Scientist: What surface of the target does this binder cover?

Colleague: It lies across several helices and the aromatic-rich C-terminal tail of methylated-DNA--protein-cysteine methyltransferase from Coprothermobacter proteolyticus. All structures and changes in binding discussed here are computed predictions, not laboratory measurements.

Scientist: The target's sequence is: MKSSERICTYELPFGLWLLLLTDEERLVRTWLQDSKPNAEEIRSGVLKDFLDKYSSGLWEPSFVLNLVDWNMFTEKRAEVYRTLTTAVPMGSTITYGRLGNICNCSPRAVGSYMRTNKFPIIIPCHRVVGQKSLGGYSPEVQWKRVILEWELNNAKSNSGNRTFWSW

The starting design, a 64-residue minibinder, is: NPTTERDIEDALAKLFIVLQKKGGMSPEEAYQKTKEIAAELKKIPSLEETYRKIQEMINAVKAQ

Co-folded model of the target and the binder:
Amino acid sequence: MKSSERICTYELPFGLWLLLLTDEERLVRTWLQDSKPNAEEIRSGVLKDFLDKYSSGLWEPSFVLNLVDWNMFTEKRAEVYRTLTTAVPMGSTITYGRLGNICNCSPRAVGSYMRTNKFPIIIPCHRVVGQKSLGGYSPEVQWKRVILEWELNNAKSNSGNRTFWSW
Amino acid sequence: NPTTERDIEDALAKLFIVLQKKGGMSPEEAYQKTKEIAAELKKIPSLEETYRKIQEMINAVKAQ
Repeated sequence: MKSSERICTYELPFGLWLLLLTDEERLVRTWLQDSKPNAEEIRSGVLKDFLDKYSSGLWEPSFVLNLVDWNMFTEKRAEVYRTLTTAVPMGSTITYGRLGNICNCSPRAVGSYMRTNKFPIIIPCHRVVGQKSLGGYSPEVQWKRVILEWELNNAKSNSGNRTFWSW
Repeated sequence: NPTTERDIEDALAKLFIVLQKKGGMSPEEAYQKTKEIAAELKKIPSLEETYRKIQEMINAVKAQ
């Protein structure tokens, strides 16, 4: 870990903790665990504001996405991640095939991008599912079910303020 | 096959992509533009007409 890097944590409402690796203002990666980390809880800033809104049922990712170094991704991977994060709100899912069709790439390629996602929760790969199954989730597919069930039950309706995805 | 709400959603997602790739917009600009477009299109009662208008916008952006 570089000397300028910091790890902080956030307790998610579904019994998991999110760890956030930052380098000054940039988000380097996130990961999940099922035990309380030995790390300082995030206290303020764009990441905390996003996570507080998320925990309250609101999906508002635009500012936090600016903290990700999009140049580390190939053009297609970045397109898939931005499209997923913007177009598929909490409480919704999309199939690998449907997302691939929108982004003009194969379902297998979409699957690879989801499996190798370094930003769980922030880039919501858990919302991408198989046509007849949940699909995979690293490191635990059971966490995907827990997250999706929580999102379905807790997403707030923006009555009168529908997103462009919700038709 | 009648036009569905899913067809509209997918078309808007494609417009969002095209605004960035051919329209020269940042992701944030493309998101806000697509959101504004969607809000205006929700005034149209016909899903088929809505879909056609989105396709026309996609094509117009590709042509510039």

How do they meet?

Colleague: The binder's first helix runs past the target's E79, R98 and I102, and its second touches the target's R82, T86 and F164. All three binder helices contact W167 at the end of the target's tail.

Scientist: What happens with I8V and I17V, both in the first helix?

Colleague: Predicted binding is much weaker. The binder's I8 rests against the target's W167, and I17 against the target's E79, I102 and C103. With each shortened by one carbon, the binder has no reliable placement, and neither substitution can be blamed alone. The starting design remains the incumbent, the best so far, on which each new design is built.

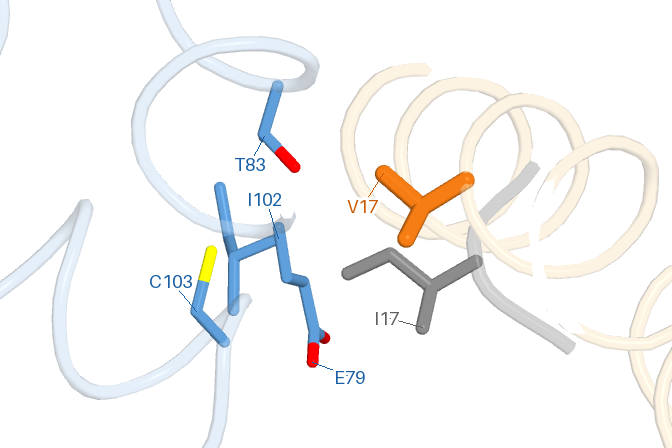
I17V beside the target's E79, T83, I102 and C103, with the old side chain gray, the new one orange and target residues blue. In every panel, a dashed line is a polar contact in that particular model; the text goes by what most predictions agree on, which may be fewer bonds.

Scientist: And I8V paired with T34V, in the second helix?

Colleague: This time predicted binding is stronger, and both substitutions enter the incumbent. V8 still meets the target's W167. T34 lay against the target's F164, whereas the nonpolar V34 only grazes neighbouring W165, and the binder's A38 now reaches the target's W167. Neither substitution earns sole credit, though the tolerance of V8 here casts suspicion on I17V in the previous design.

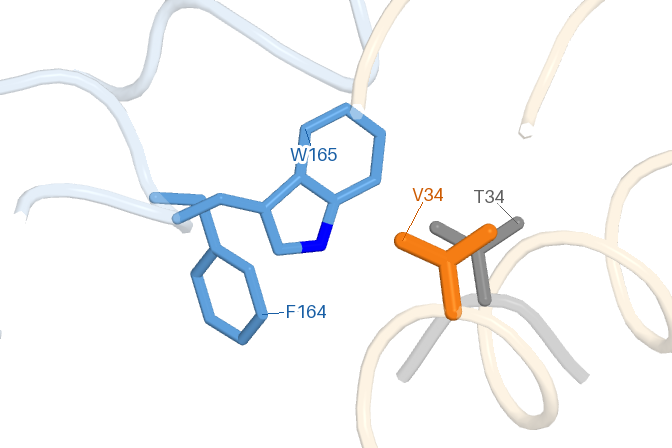
T34V near the target's F164 and W165.

Scientist: What does I17N do in the first helix?

Colleague: It makes predicted binding stronger and is carried forward. Asparagine gives up isoleucine's contacts with the target's I102 and C103, stays against E79 and forms a hydrogen bond to T83. This spot seems to reward a polar partner, which neither isoleucine nor valine supplies. Elsewhere, the binder's Q20 gains a hydrogen bond to the target's R82, while the binder's P27 and Y31 reach the target's L65 and P61, respectively.

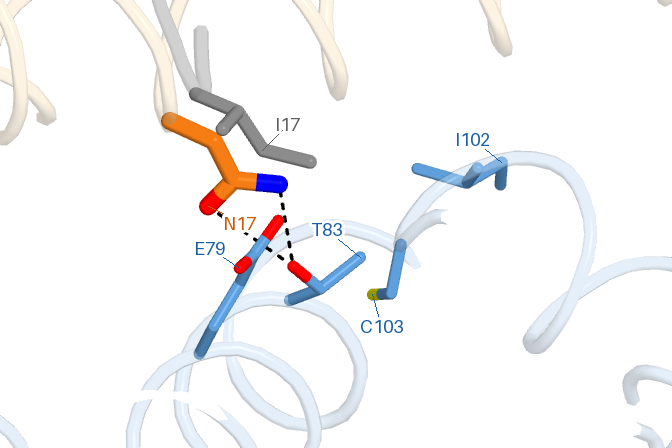
I17N among the target's E79, T83, I102 and C103.

Scientist: How about V8H in the first helix with Y31F in the second?

Colleague: Predicted binding is far weaker, so the incumbent stands. V8 sat against the target's W167, and Y31 against the target's P61, L65, T86 and F164. Histidine brings bulk and polarity, while phenylalanine removes a hydroxyl. Either could matter, but the modelled complex is too uncertain to interpret.

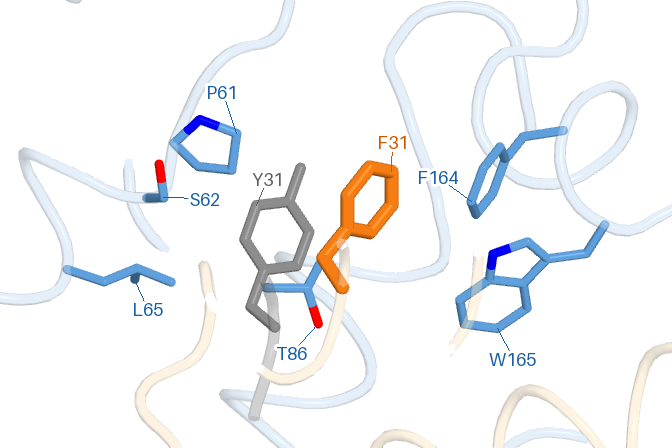
Y31F with the target's P61, L65, T86 and F164.

Scientist: Suppose the first helix takes L12M and A13I together.

Colleague: The pair is dropped, with much weaker predicted binding. L12 touched the target's W165 and W167, and A13 the target's I102 and W165. No dependable arrangement emerges afterwards. A branched isoleucine might crowd the space alanine occupies, but its effect cannot be separated from methionine's.

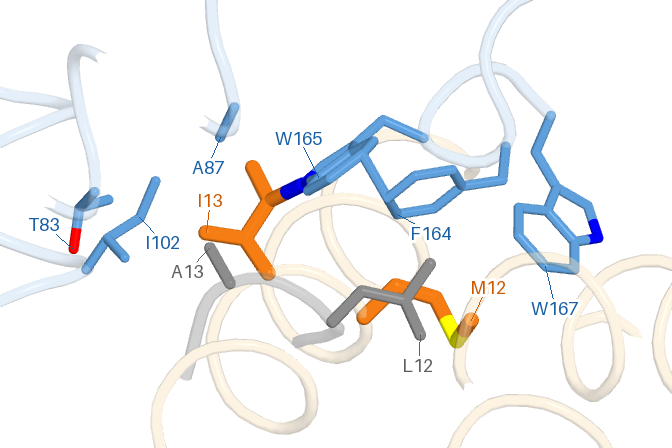
L12M and A13I near the target's I102, F164, W165 and W167.

Scientist: What comes of E28S, in the second helix?

Colleague: Much weaker predicted binding, and the incumbent keeps E28. Glutamate lies against the target's S62 and hydrogen-bonds to it; serine bonds to the target's N66 instead. Although the binder's Y31 picks up contact with S62, the short serine may leave that part of the surface poorly covered.

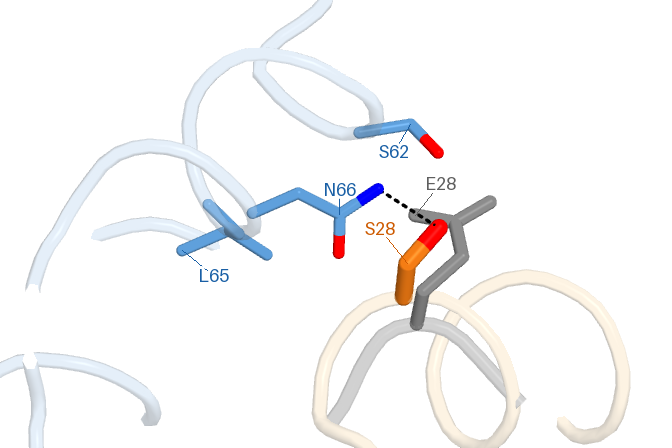
E28S beside the target's S62, L65 and N66.

Scientist: Back in the first helix, how does A13L fare alone?

Colleague: Predicted binding is far weaker, so alanine stays. Leucine keeps the contacts with the target's I102 and W165 and adds T83 and A87. However, the binder's E28 and Q32 both lose hydrogen bonds to the target's S62. Extra bulk here may shift the binder enough to disturb another part of the interface.

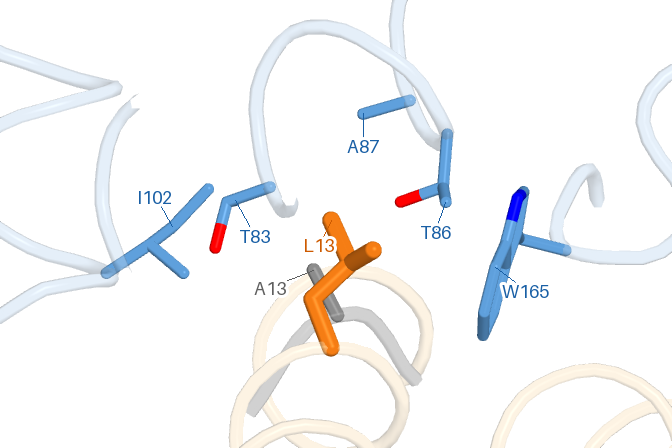
A13L among the target's T83, A87, I102 and W165.

Scientist: What about D10Y in the first helix and L41S in the second?

Colleague: Together they leave predicted binding much weaker, and neither is kept. D10 formed a salt bridge with the target's R98 and touched I102, while L41 leaned on the target's W167. Tyrosine removes the negative charge and serine removes hydrophobic surface. Both are plausible costs, but there is no trustworthy new placement to examine.

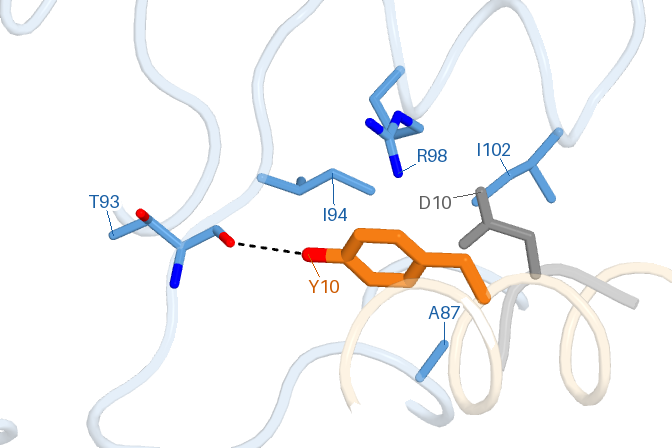
D10Y near the target's I94, R98 and I102.

Scientist: And K14V, in the first helix?

Colleague: That design is set aside because its predicted binding is far weaker. Lysine lay against the target's I102; with valine, the binder's position becomes uncertain. Valine has less reach, and its branching near the backbone suits helices less well, either of which might explain the loss.

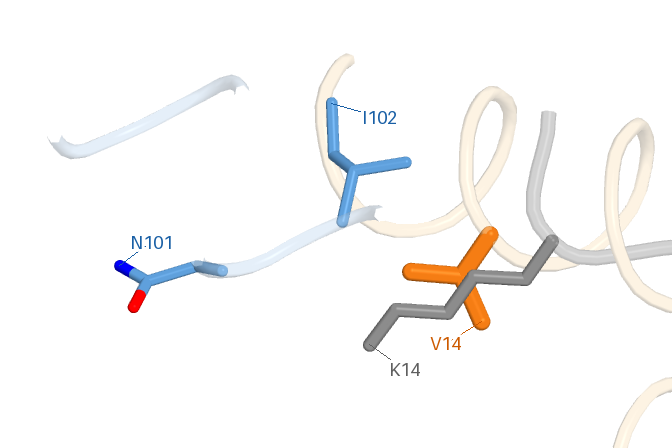
K14V beside the target's N101 and I102.

Scientist: What does the second helix make of E28Q?

Colleague: Predicted binding is stronger, and this becomes the incumbent. Glutamine stays against the target's S62 without glutamate's hydrogen bond, and the binder's Y31 also meets S62. Some contacts go: the binder's E9 and Q32 lose hydrogen bonds to the target's W167 backbone and S62, respectively, and the binder's P27 leaves the target's L65. Taken with serine, this suggests that position 28 prefers a neutral side chain that retains glutamate's length.

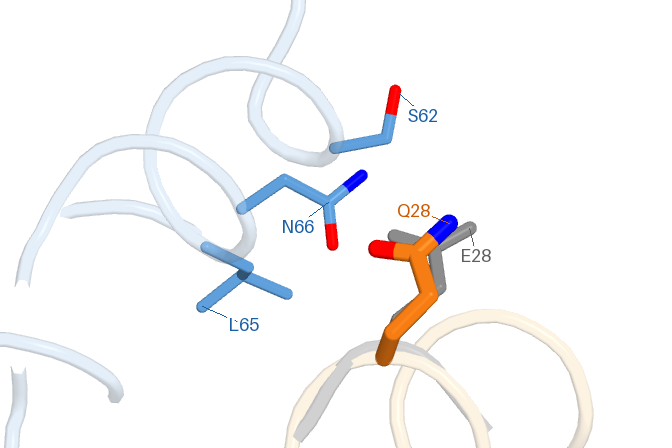
E28Q with the target's S62, L65 and N66.

Scientist: Further along that helix, how does K35M turn out?

Colleague: It gives much weaker predicted binding and is not retained. K35 has no persistent target partner. Methionine touches the target's F63 and W167, but the binder now sits differently. The added hydrophobic surface may encourage another arrangement, so these contacts are not simply additions to the existing interface.

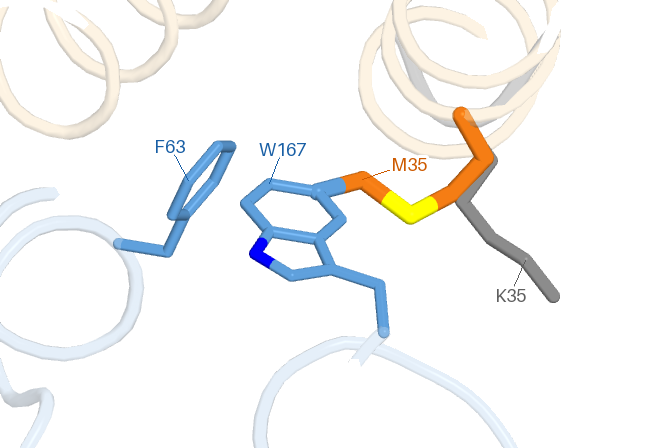
K35M near the target's F63 and W167, with the old binder laid onto the new pose.

Scientist: What is the effect of A13D in the first helix?

Colleague: Predicted binding becomes far weaker, leaving the incumbent in place. Alanine sat against the target's I102, whereas aspartate forms a salt bridge with the target's R29 in a different binding arrangement. The original site probably accommodates charge poorly, just as it seems to resist the bulk of leucine.

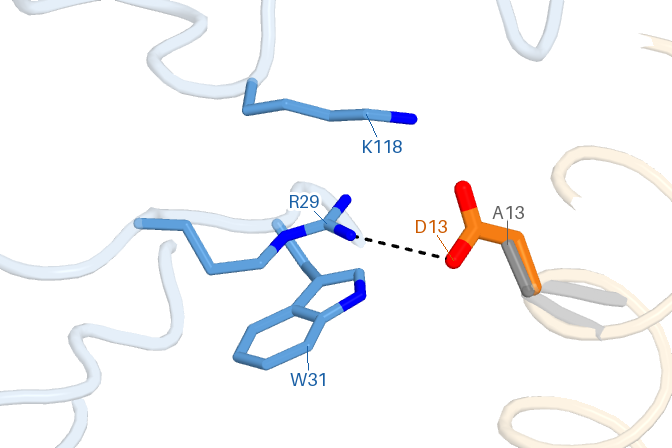
A13D with the target's R29, W31 and K118, the old binder being superimposed on the new pose.

Scientist: And E9Q, in the same helix?

Colleague: Predicted binding is about the same, and the incumbent keeps E9. The salt bridge to the target's R98 becomes a hydrogen bond, contact with the target's W165 persists, and the binder's L12 gains the target's F164. The charge appears dispensable when a similarly shaped polar group takes over.

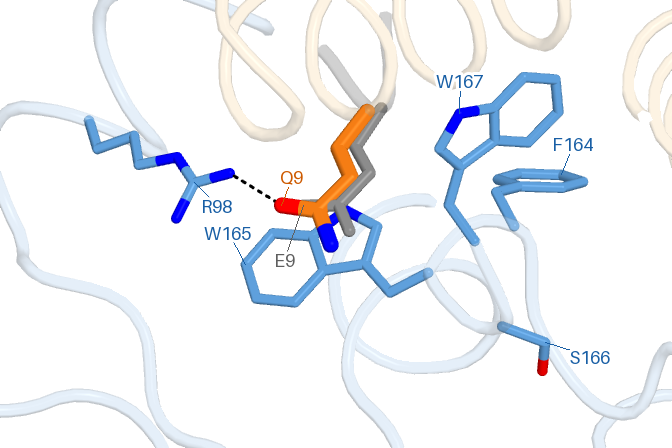
E9Q near the target's R98, F164 and W165.

Scientist: In the third helix, what happens with L47F?

Colleague: There is essentially no change in predicted binding, so leucine remains. L47 only brushes the target's W167, and phenylalanine makes similarly marginal contact with W165. The binder's L12 also loses contact with the target's W167. Position 47 seems too peripheral for the larger ring to contribute much.

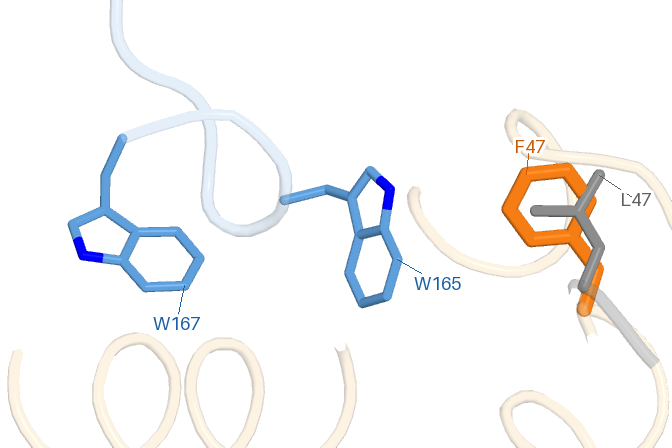
L47F beside the target's W165 and W167.

Scientist: How does K35Q do in the second helix?

Colleague: Predicted binding is much weaker, and lysine is retained. Unlike lysine, glutamine settles against the target's F164. The binder's E9 gains contacts with the target's S166 and W167 backbone, and the binder's Q20 rests on the target's R82. Meanwhile, the binder's K21 loses its salt bridge to the target's E79, though it also escapes the like-charged K76. These mixed changes do not clearly explain the drop. Both replacements at position 35 remove a positive charge, which may matter indirectly.

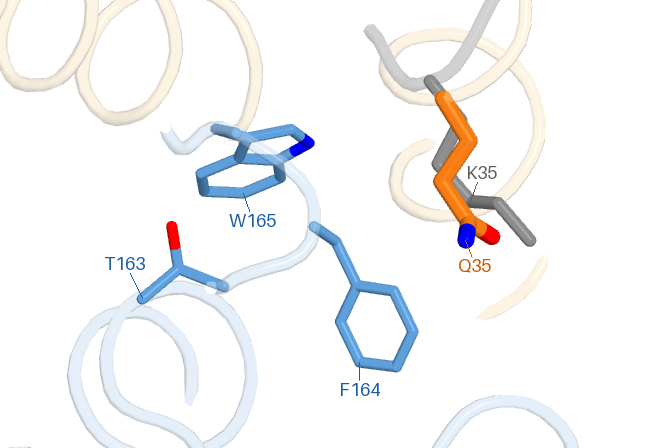
K35Q with the target's T163, F164 and W165.

Scientist: What about R6L, near the start of the first helix?

Colleague: The result is far weaker predicted binding, so R6 stays. Arginine lies against the target's R98 despite their shared positive charge. Leucine would remove that repulsion, yet the design has no convincing placement. Arginine's long reach or flat end group may be worth more than the charge costs.

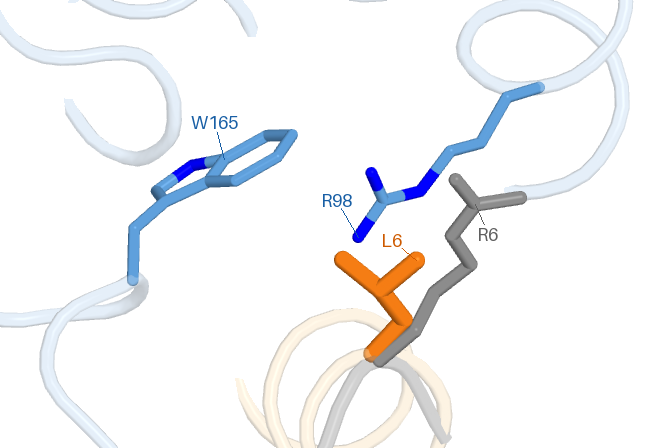
R6L near the target's R98 and W165, with the variant laid onto the earlier design's pose.

Scientist: And K14R, further along that helix?

Colleague: Predicted binding hardly moves, and the incumbent is unchanged. Arginine preserves lysine's contact with the target's I102 and adds a hydrogen bond to N101, while the binder's P27 regains the target's L65. Set beside valine, this suggests that either long, positive side chain serves, with no evident benefit from the added bond.

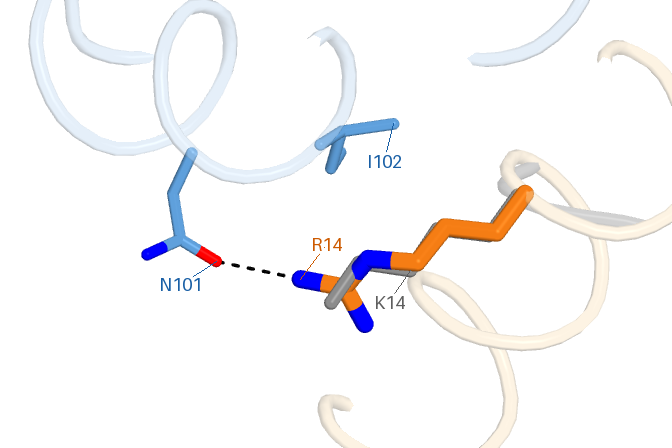
K14R beside the target's N101 and I102.

Scientist: What follows from P27Y and K42Q, at opposite ends of the second helix?

Colleague: Predicted binding is much weaker, and both are discarded. Proline touched the target's R82; tyrosine instead meets S62, L65 and T86, hydrogen-bonding to T86. At position 42, glutamine keeps contact with the target's W167 but loses lysine's hydrogen bonds to the S166 side chain and backbone. The binder also loses the K21 salt bridge, and its Q28 and Y31 part from the target's S62 and P61, respectively. The bulky ring, the lost bonds or both could be responsible.

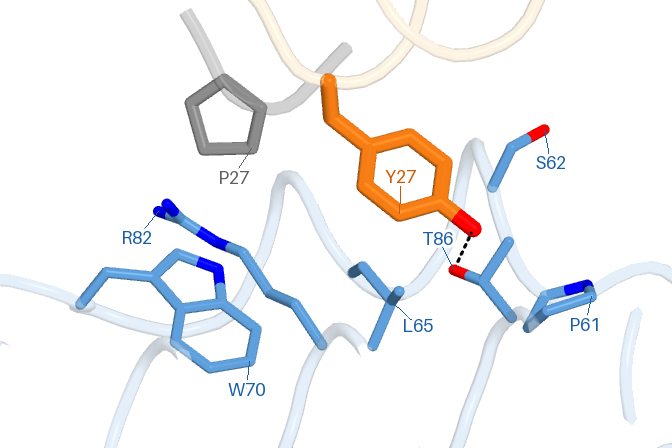
P27Y among the target's S62, L65, R82 and T86.

Scientist: How does Q32K, also in the second helix, compare?

Colleague: Predicted binding is roughly level with the incumbent's, so the substitution is not adopted. Glutamine only skims the target's S62, and lysine finds no lasting partner. The binder's L12 gains contact with the target's F164. Position 32 apparently contributes little in this design.

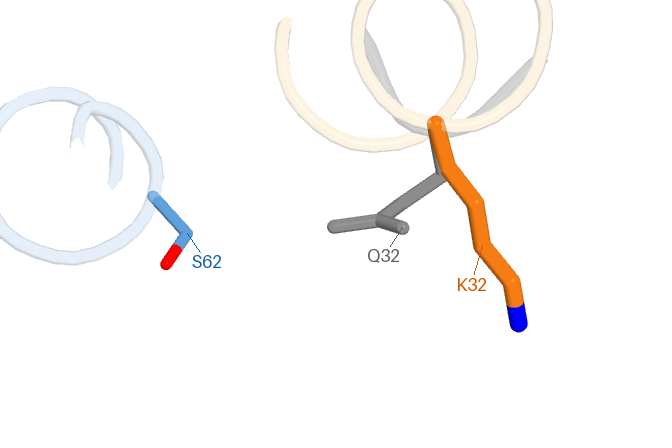
Q32K near the target's S62.

Scientist: Which design is best overall?

Colleague: The incumbent carrying I8V, I17N, E28Q and T34V. Its predicted binding is much stronger than the starting design's, and its interface is modelled with confidence.

Its sequence is: NPTTERDVEDALAKLFNVLQKKGGMSPQEAYQKVKEIAAELKKIPSLEETYRKIQEMINAVKAQ

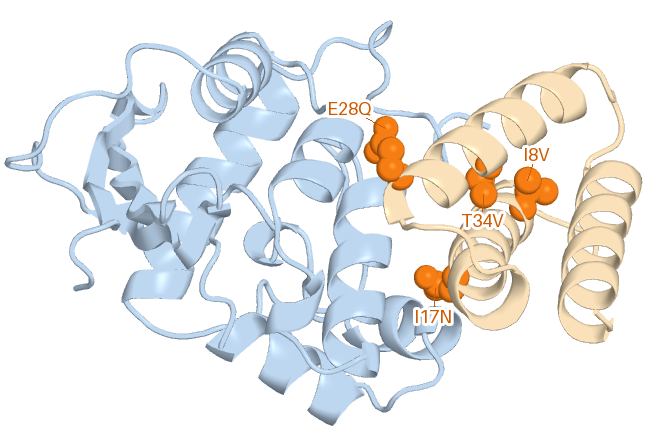
The whole final complex, with the target pale blue, the binder pale orange and the side chains that differ from the start as orange spheres.

Scientist: So what does this target want from a binder?

Colleague: The predictions favor a largely hydrophobic cradle for the target's tail. The binder's V8, L12, A38 and L41 surround the target's W167, helped by E5, K42 and T50 of the binder, with K42 also hydrogen-bonding to the target's S166. The binder's F16, Y31 and V34 meet the target's F164, and the two aromatic side chains also reach the target's helices.

Along those helices, the predictions favor neutral amides at two binder positions: N17, hydrogen-bonded to the target's E79 and T83, and Q28, long enough to lie against the target's S62. Beside the target's I102, they favor a small alanine at binder position 13 and a long lysine or arginine at 14. The target's R98 is met by the binder's R6, E9 and D10, with glutamine an acceptable alternative at 9.

They argue against bulk or negative charge at binder position 13, valine at 14 and serine at 28. They also favor keeping the binder's R6 and K35, although one looks repulsive and the other idle. An added contact is not enough reason to keep a substitution, since several designs gain one while their predicted binding becomes much weaker.